# A minibinder interface on dephospho-CoA kinase

The target was dephospho-CoA kinase from the Parcubacteria group, the enzyme that completes the synthesis of coenzyme A.

Target sequence: MPKKIKDKIIIGLVGEMVSGKDTVADYLAKKYKSKTISFSQPLRDILDRLYLPQTRINMATLGTLLRAKFGQDLLAKTIIEGIKDSKNKIICLPNIRLESDMTELKKFKNFILISIETDQKIRYQRITKRLQNKDDKNKTWAQFLKDSKLATETKIKKISQKAQYSINNNTNYPDLYSQVDSIMKEILKNTKV

Starting binder sequence: MTASQRAPVRLLGILNALEAAKTPEEFERVRQALQAVADDYPDSEQIQVQVEFAQEYNEERSQ

Backbone model:
Amino acid sequence: MPKKIKDKIIIGLVGEMVSGKDTVADYLAKKYKSKTISFSQPLRDILDRLYLPQTRINMATLGTLLRAKFGQDLLAKTIIEGIKDSKNKIICLPNIRLESDMTELKKFKNFILISIETDQKIRYQRITKRLQNKDDKNKTWAQFLKDSKLATETKIKKISQKAQYSINNNTNYPDLYSQVDSIMKEILKNTKV
Amino acid sequence: MTASQRAPVRLLGILNALEAAKTPEEFERVRQALQAVADDYPDSEQIQVQVEFAQEYNEERSQ
């Protein structure tokens, strides 16, 4: 008989670009009082403490430096300690991308992975609409397909196949939220007692 | 130095070069160095992600 997890539910979100991960994370925070924690937050905190700007190059350089010395799983281990220190009962990690990230998270008995699935053409329509609003119309269907075959996106698809739950984000916000609510009802039922 | 340490150290040097790059020739050297790391560590998830970020950033800077 499995023992109860003491006080945390850890929800990881995995999904391809423009799948709606941030929308789900925001909903979980508003309705279920989850705390959203990103793997990049320790890097942001260090840059802030040093009075350095959070530019993309500074984030990448600091992350590479720290991982070179302390291991490729450093940030995942740091997040685990931060989760233990949080007062929130529900933690949301909205950007699971790597098997190595999963290794440390699986040590929590109440870690649940949810995939966010959205059809390729719908994601293309959504990203082109966003770029049009920024007066940038350069992403074609062919370029979108090329980006989706990047090694990073391929790893996300592999991790998505390991998810315990799946959410389809092909329609509208009410349908998306209804699916989240159904999954949360099941998660909360299974982690009681 | 182990194999898991060699790739991040190479990448740190390349990221420094990328930040300093200004000429097309410098961007091309960065591109070649990034490709070499990707080719040398095909099974490392973390290295491939880090290289892809740097490749995209180098391409943006080179335009």

The site comprised a target helix running from Arg56 to Phe70, the following loop bearing Gln72, and two further segments, Arg97 to Ser100 and Leu150 to Lys155. The 63-residue minibinder faced this surface with its helices 1 and 3. Each step made one substitution in the running best, initially the starting design. All structures and binding effects described here were predicted by computation, not measured.

## Polar contacts of helix 3 and leucines of helix 1

The first step changed binder glutamate 45 to histidine. The glutamate lay against target Leu98, Glu99 and Lys155 and hydrogen-bonded to the Glu99 backbone, despite the two acids' like charges. Predicted affinity decreased, and the variant could not be placed reliably on the target. The glutamate's hydrogen bond may have been worth more than any relief from repulsion.

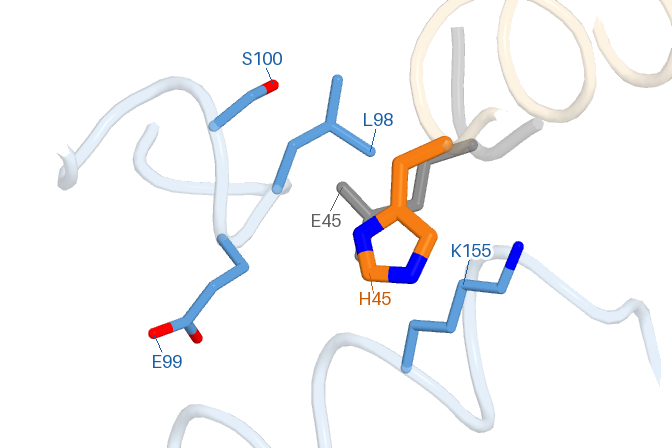
Binder glutamate 45 (gray) to histidine (orange), with target Leu98, Glu99, Ser100 and Lys155 in blue. Only one of the repeated predictions is pictured each time, with dashes for its possible hydrogen bonds; the text counts only contacts that most of the models share.

The next substitution, binder glutamate 52 to phenylalanine, replaced a residue that touched target Ala151 and hydrogen-bonded to its backbone and to both the backbone and side chain of Thr152. This was predicted to impair binding. No dependable pose emerged, plausibly because a phenyl ring cannot take over those bonds.

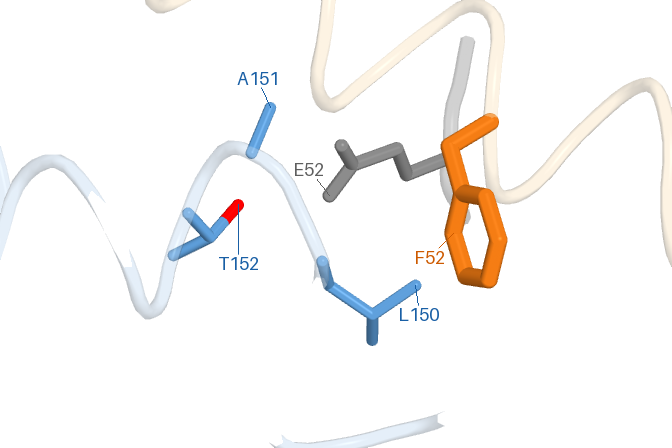
Binder glutamate 52 to phenylalanine, beside target Leu150, Ala151 and Thr152.

Changing binder leucine 15 to serine shortened a side chain that rested on target Ala60. The modelled interaction got weaker, and the binder's placement became uncertain. Serine was probably too small and polar to cover the alanine's methyl group.

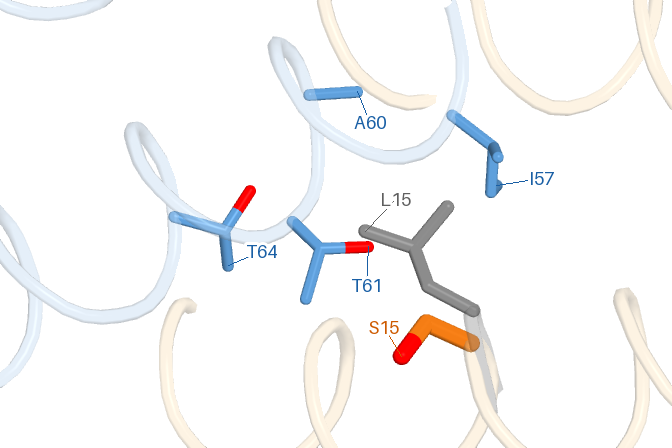
Binder leucine 15 to serine, superimposed on the earlier design's pose, with target Ile57, Ala60, Thr61 and Thr64.

Another step took binder glutamate 52 to glutamine, again at the hydrogen bonds to target Ala151 and Thr152. Predicted affinity was essentially unchanged, and glutamate stayed. The glutamine preserved those bonds and lay against target Leu150, Ala151 and Thr152. Together with the phenylalanine result, this suggested that hydrogen bonding mattered more here than charge.

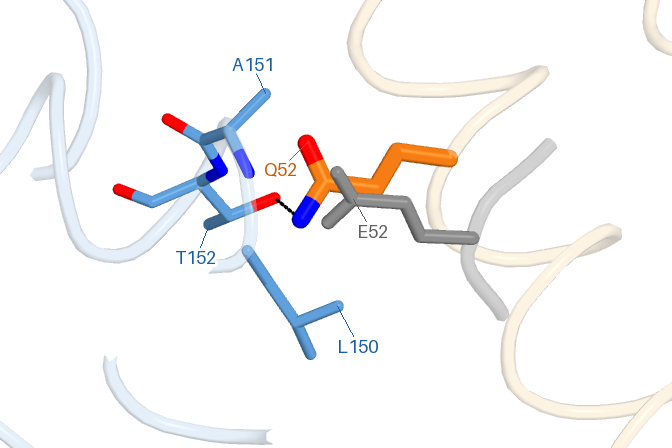
Binder glutamate 52 to glutamine, beside target Leu150, Ala151 and Thr152.

The substitution of binder leucine 11 to alanine trimmed a residue that only grazed target Thr64. Predicted affinity decreased, and no convincing complex was obtained. So marginal a contact did not explain the loss, although the leucine may have supported the binder's own structure.

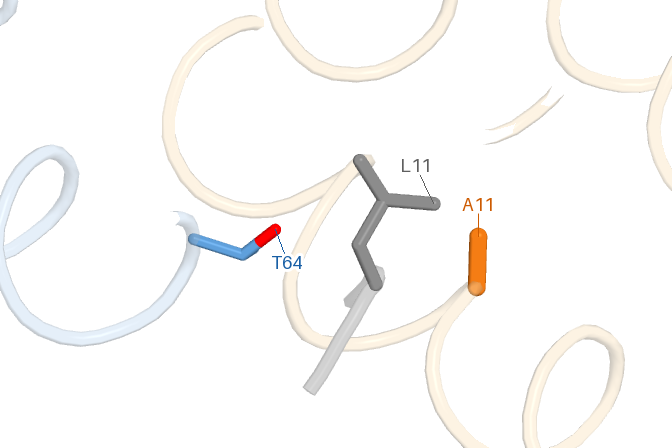
Binder leucine 11 to alanine, near target Thr64.

## The centre of the interface

In helix 3, binder glutamine 46 was changed to tyrosine. The glutamine contacted target Gln72 and Leu98 and hydrogen-bonded to Ser100. The modelled interaction remained about as strong, so the starting design was still the running best. The tyrosine instead met target Thr64 and Arg67, hydrogen-bonding to the threonine's side chain and backbone. Binder Leu12 also reached target Thr61, while binder Gln50 lost its bond to target Gln72. These gains and losses apparently cancelled.

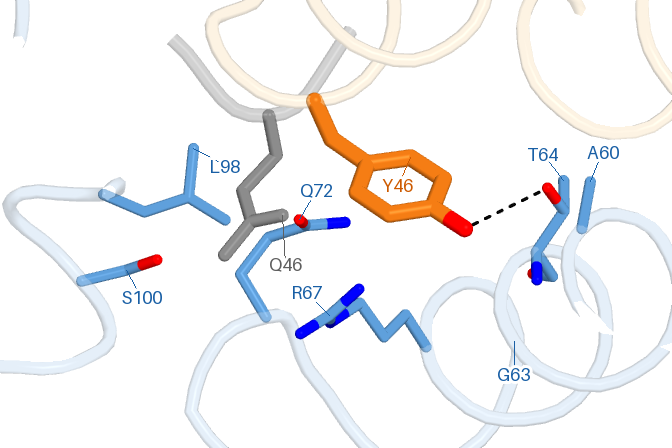
Binder glutamine 46 to tyrosine, among target residues including Thr64, Arg67, Gln72, Leu98 and Ser100.

One helical turn along, binder valine 49 to aspartate put a charge where the valine had leaned on target Leu98. Predicted affinity increased, and Asp49 entered the running best. The aspartate retained the Leu98 contact and formed a salt bridge with target Arg97. That pairing probably outweighed the accompanying loss of contact between binder Gln46 and target Leu98.

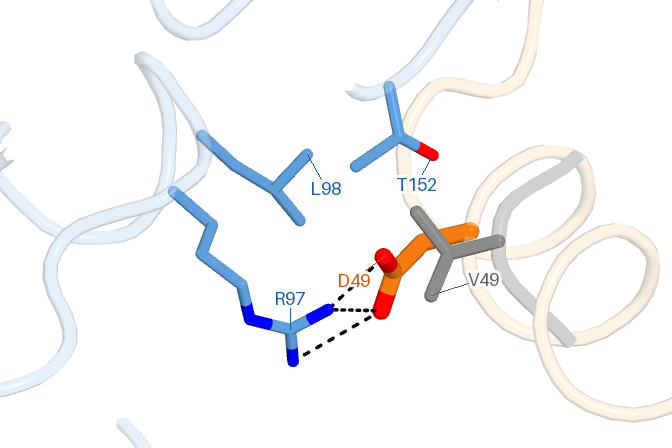
Binder valine 49 to aspartate, with target Arg97, Leu98 and Thr152.

In helix 1, binder leucine 12 to asparagine altered a residue seated against target Thr64 and Leu65. The modelled interaction became far weaker, with no well-defined bound arrangement. Asparagine branches much as leucine does, but its amide is costly to remove from water and was probably a poor partner for target Leu65.

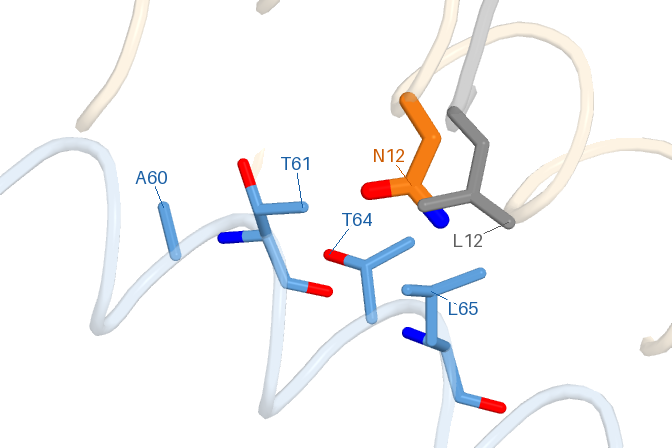
Binder leucine 12 to asparagine, facing target Ala60, Thr61, Thr64 and Leu65.

## Helix 3 against the target's Arg56 and Leu98 patches

The next step changed binder tyrosine 57 to isoleucine. The ring had lain against Arg56 and Ile57 of the target. Predicted affinity increased greatly, and the substitution was carried forward alongside Asp49. The new side chain touched only target Arg56, so added contacts could not account for the gain. A smaller aliphatic residue may have let the helices settle together more comfortably.

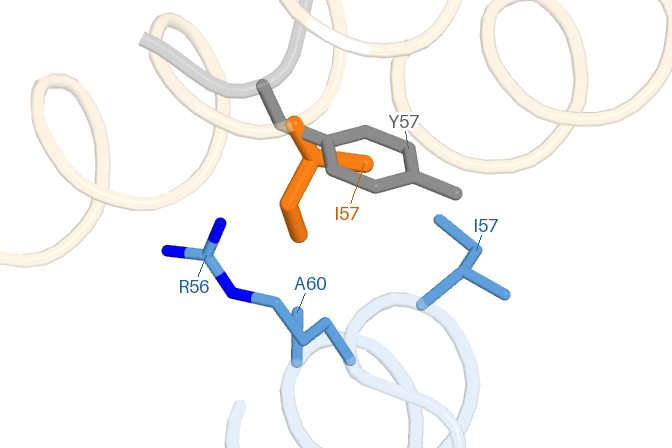
Binder tyrosine 57 to isoleucine, with target Arg56, Ile57 and Ala60.

Binder glutamate 45 to leucine followed. In the running best, the glutamate touched target Leu98 and Glu99 and hydrogen-bonded to the backbones of Glu99 and Ser100 and to the serine's hydroxyl. The substitution was predicted to impair binding severely. Leucine kept only a contact with target Glu99, and its neighbours rearranged. Binder Asp49 left target Arg97 for Ser100 and Lys155, while binder Glu52 also paired with Lys155 and lost its packing and side-chain bond with target Thr152. Given the histidine result as well, the glutamate's hydrogen bonds seemed to hold this part of helix 3 in position.

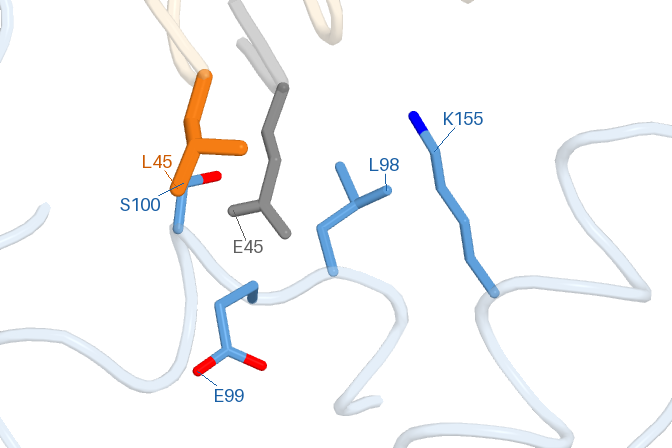
Binder glutamate 45 to leucine, with target Leu98, Glu99, Ser100 and Lys155.

Changing binder aspartate 49 to phenylalanine replaced the residue that paired with target Arg97 and touched Leu98. The modelled interaction weakened. The ring lay against both target residues but could form no salt bridge. As with valine, nonpolar contact appeared to be worth less here than a complementary charge.

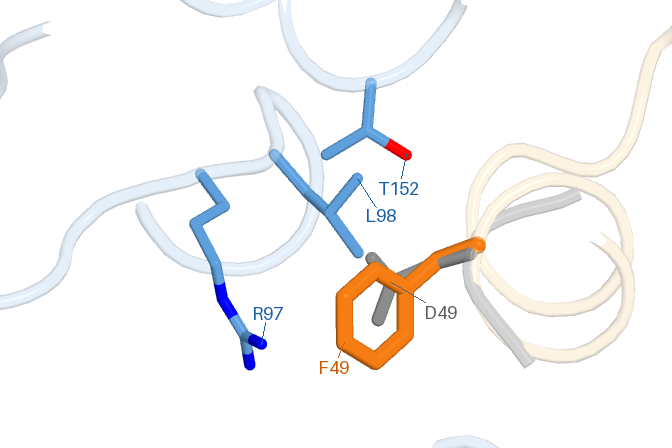
Binder aspartate 49 to phenylalanine, with target Arg97, Leu98 and Thr152.

## Helix 1 along the target helix

The substitution of binder glutamate 19 to tryptophan enlarged a residue lying against target Ile57. Predicted affinity decreased. The tryptophan touched the same isoleucine and found no further partner, while binder Leu12 lost contact with target Thr64. The bulky ring may have shifted helix 1 without offering anything in return.

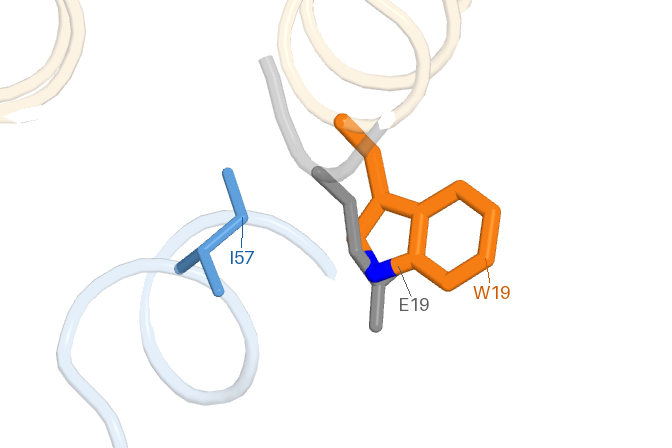
Binder glutamate 19 to tryptophan, beside target Ile57.

Binder leucine 15, which by now contacted both Ile57 and Ala60 of the target, was then changed to glutamate. Binding was predicted to be impaired. The glutamate kept Ala60 but exchanged Ile57 for packing and a hydrogen bond with target Thr64, to which binder Gln50 also bonded. Like the serine variant, this pointed to a preference for nonpolar bulk, for which new hydrogen bonds did not compensate.

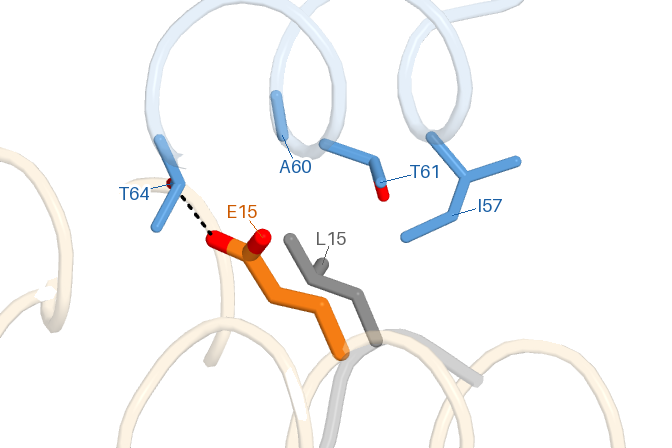
Binder leucine 15 to glutamate, with target Ile57, Ala60, Thr61 and Thr64.

With binder leucine 12 to isoleucine, the residue against target Thr64 and Leu65 was exchanged for its isomer. The modelled interaction got weaker. Both contacts persisted and binder Leu15 gained one with target Thr61, leaving no evident cause among the contacts. Considered with the asparagine variant, the result suggested that leucine's shape mattered as well as its hydrophobicity.

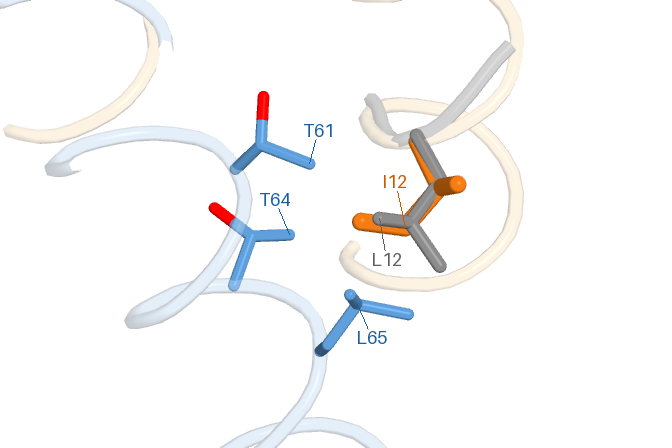
Binder leucine 12 to isoleucine, facing target Thr61, Thr64 and Leu65.

Nearer the amino terminus, binder proline 8 to asparagine replaced a residue that touched target Ala68. This was predicted to improve binding, and the variant became the running best. The asparagine contacted target Thr64, Arg67 and Ala68 and hydrogen-bonded to Gln72. Further hydrogen bonds joined binder Gln5 to the target Lys69 backbone, binder Gln46 to target Gln72, and binder Gln50 to target Thr64, although binder Leu12 no longer touched that threonine. The wider polar network probably contributed, and removing proline may also have relaxed the helix.

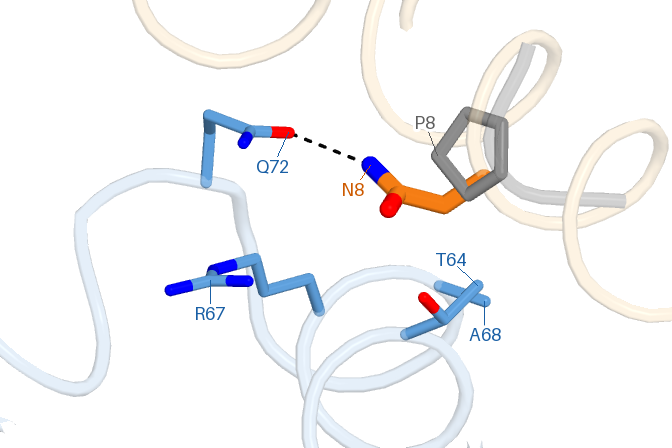
Binder proline 8 to asparagine, with target Thr64, Arg67, Ala68 and Gln72.

## The interface as a whole

The best design of the series combined valine 49 to aspartate, tyrosine 57 to isoleucine and proline 8 to asparagine. Its predicted affinity was far higher than that of the starting design, and its interface was modelled with confidence.

Final binder sequence: MTASQRANVRLLGILNALEAAKTPEEFERVRQALQAVADDYPDSEQIQDQVEFAQEINEERSQ

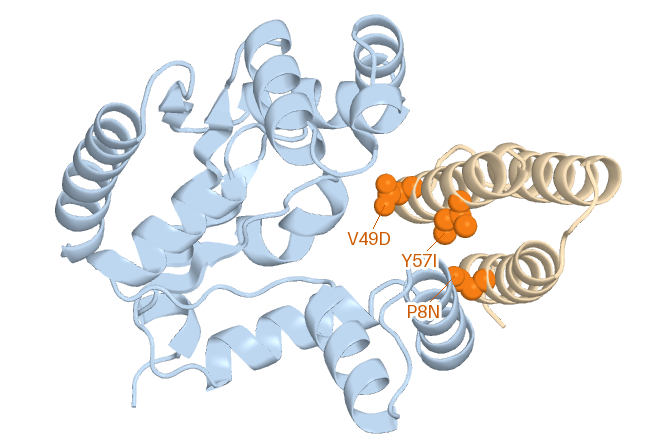
The final complex, with the target in pale blue, the binder in pale orange and the side chains that differ from the start as orange spheres.

On helix 3, the predictions favored polar side chains with specific partners: glutamate at binder position 45 to bond with target Glu99 and Ser100, aspartate at 49 to pair with target Arg97, and glutamate or glutamine at 52 to bond with target Ala151 and Thr152. Position 46 accepted glutamine or tyrosine. At position 57, isoleucine was strongly preferred to tyrosine. It met target Arg56, as did binder Phe53 and the salt-bridging Glu56 and Glu60, three residues that were never varied.

On helix 1, the predictions favored leucines at binder positions 11, 12 and 15, the latter two covering nonpolar parts of the target helix. They also favored asparagine over proline at 8, within reach of target Gln72, and glutamate over tryptophan at 19. They argued most strongly against asparagine at 12 and leucine at 45, and also against alanine at 11, isoleucine at 12, serine or glutamate at 15, histidine at 45 and phenylalanine at 49 or 52.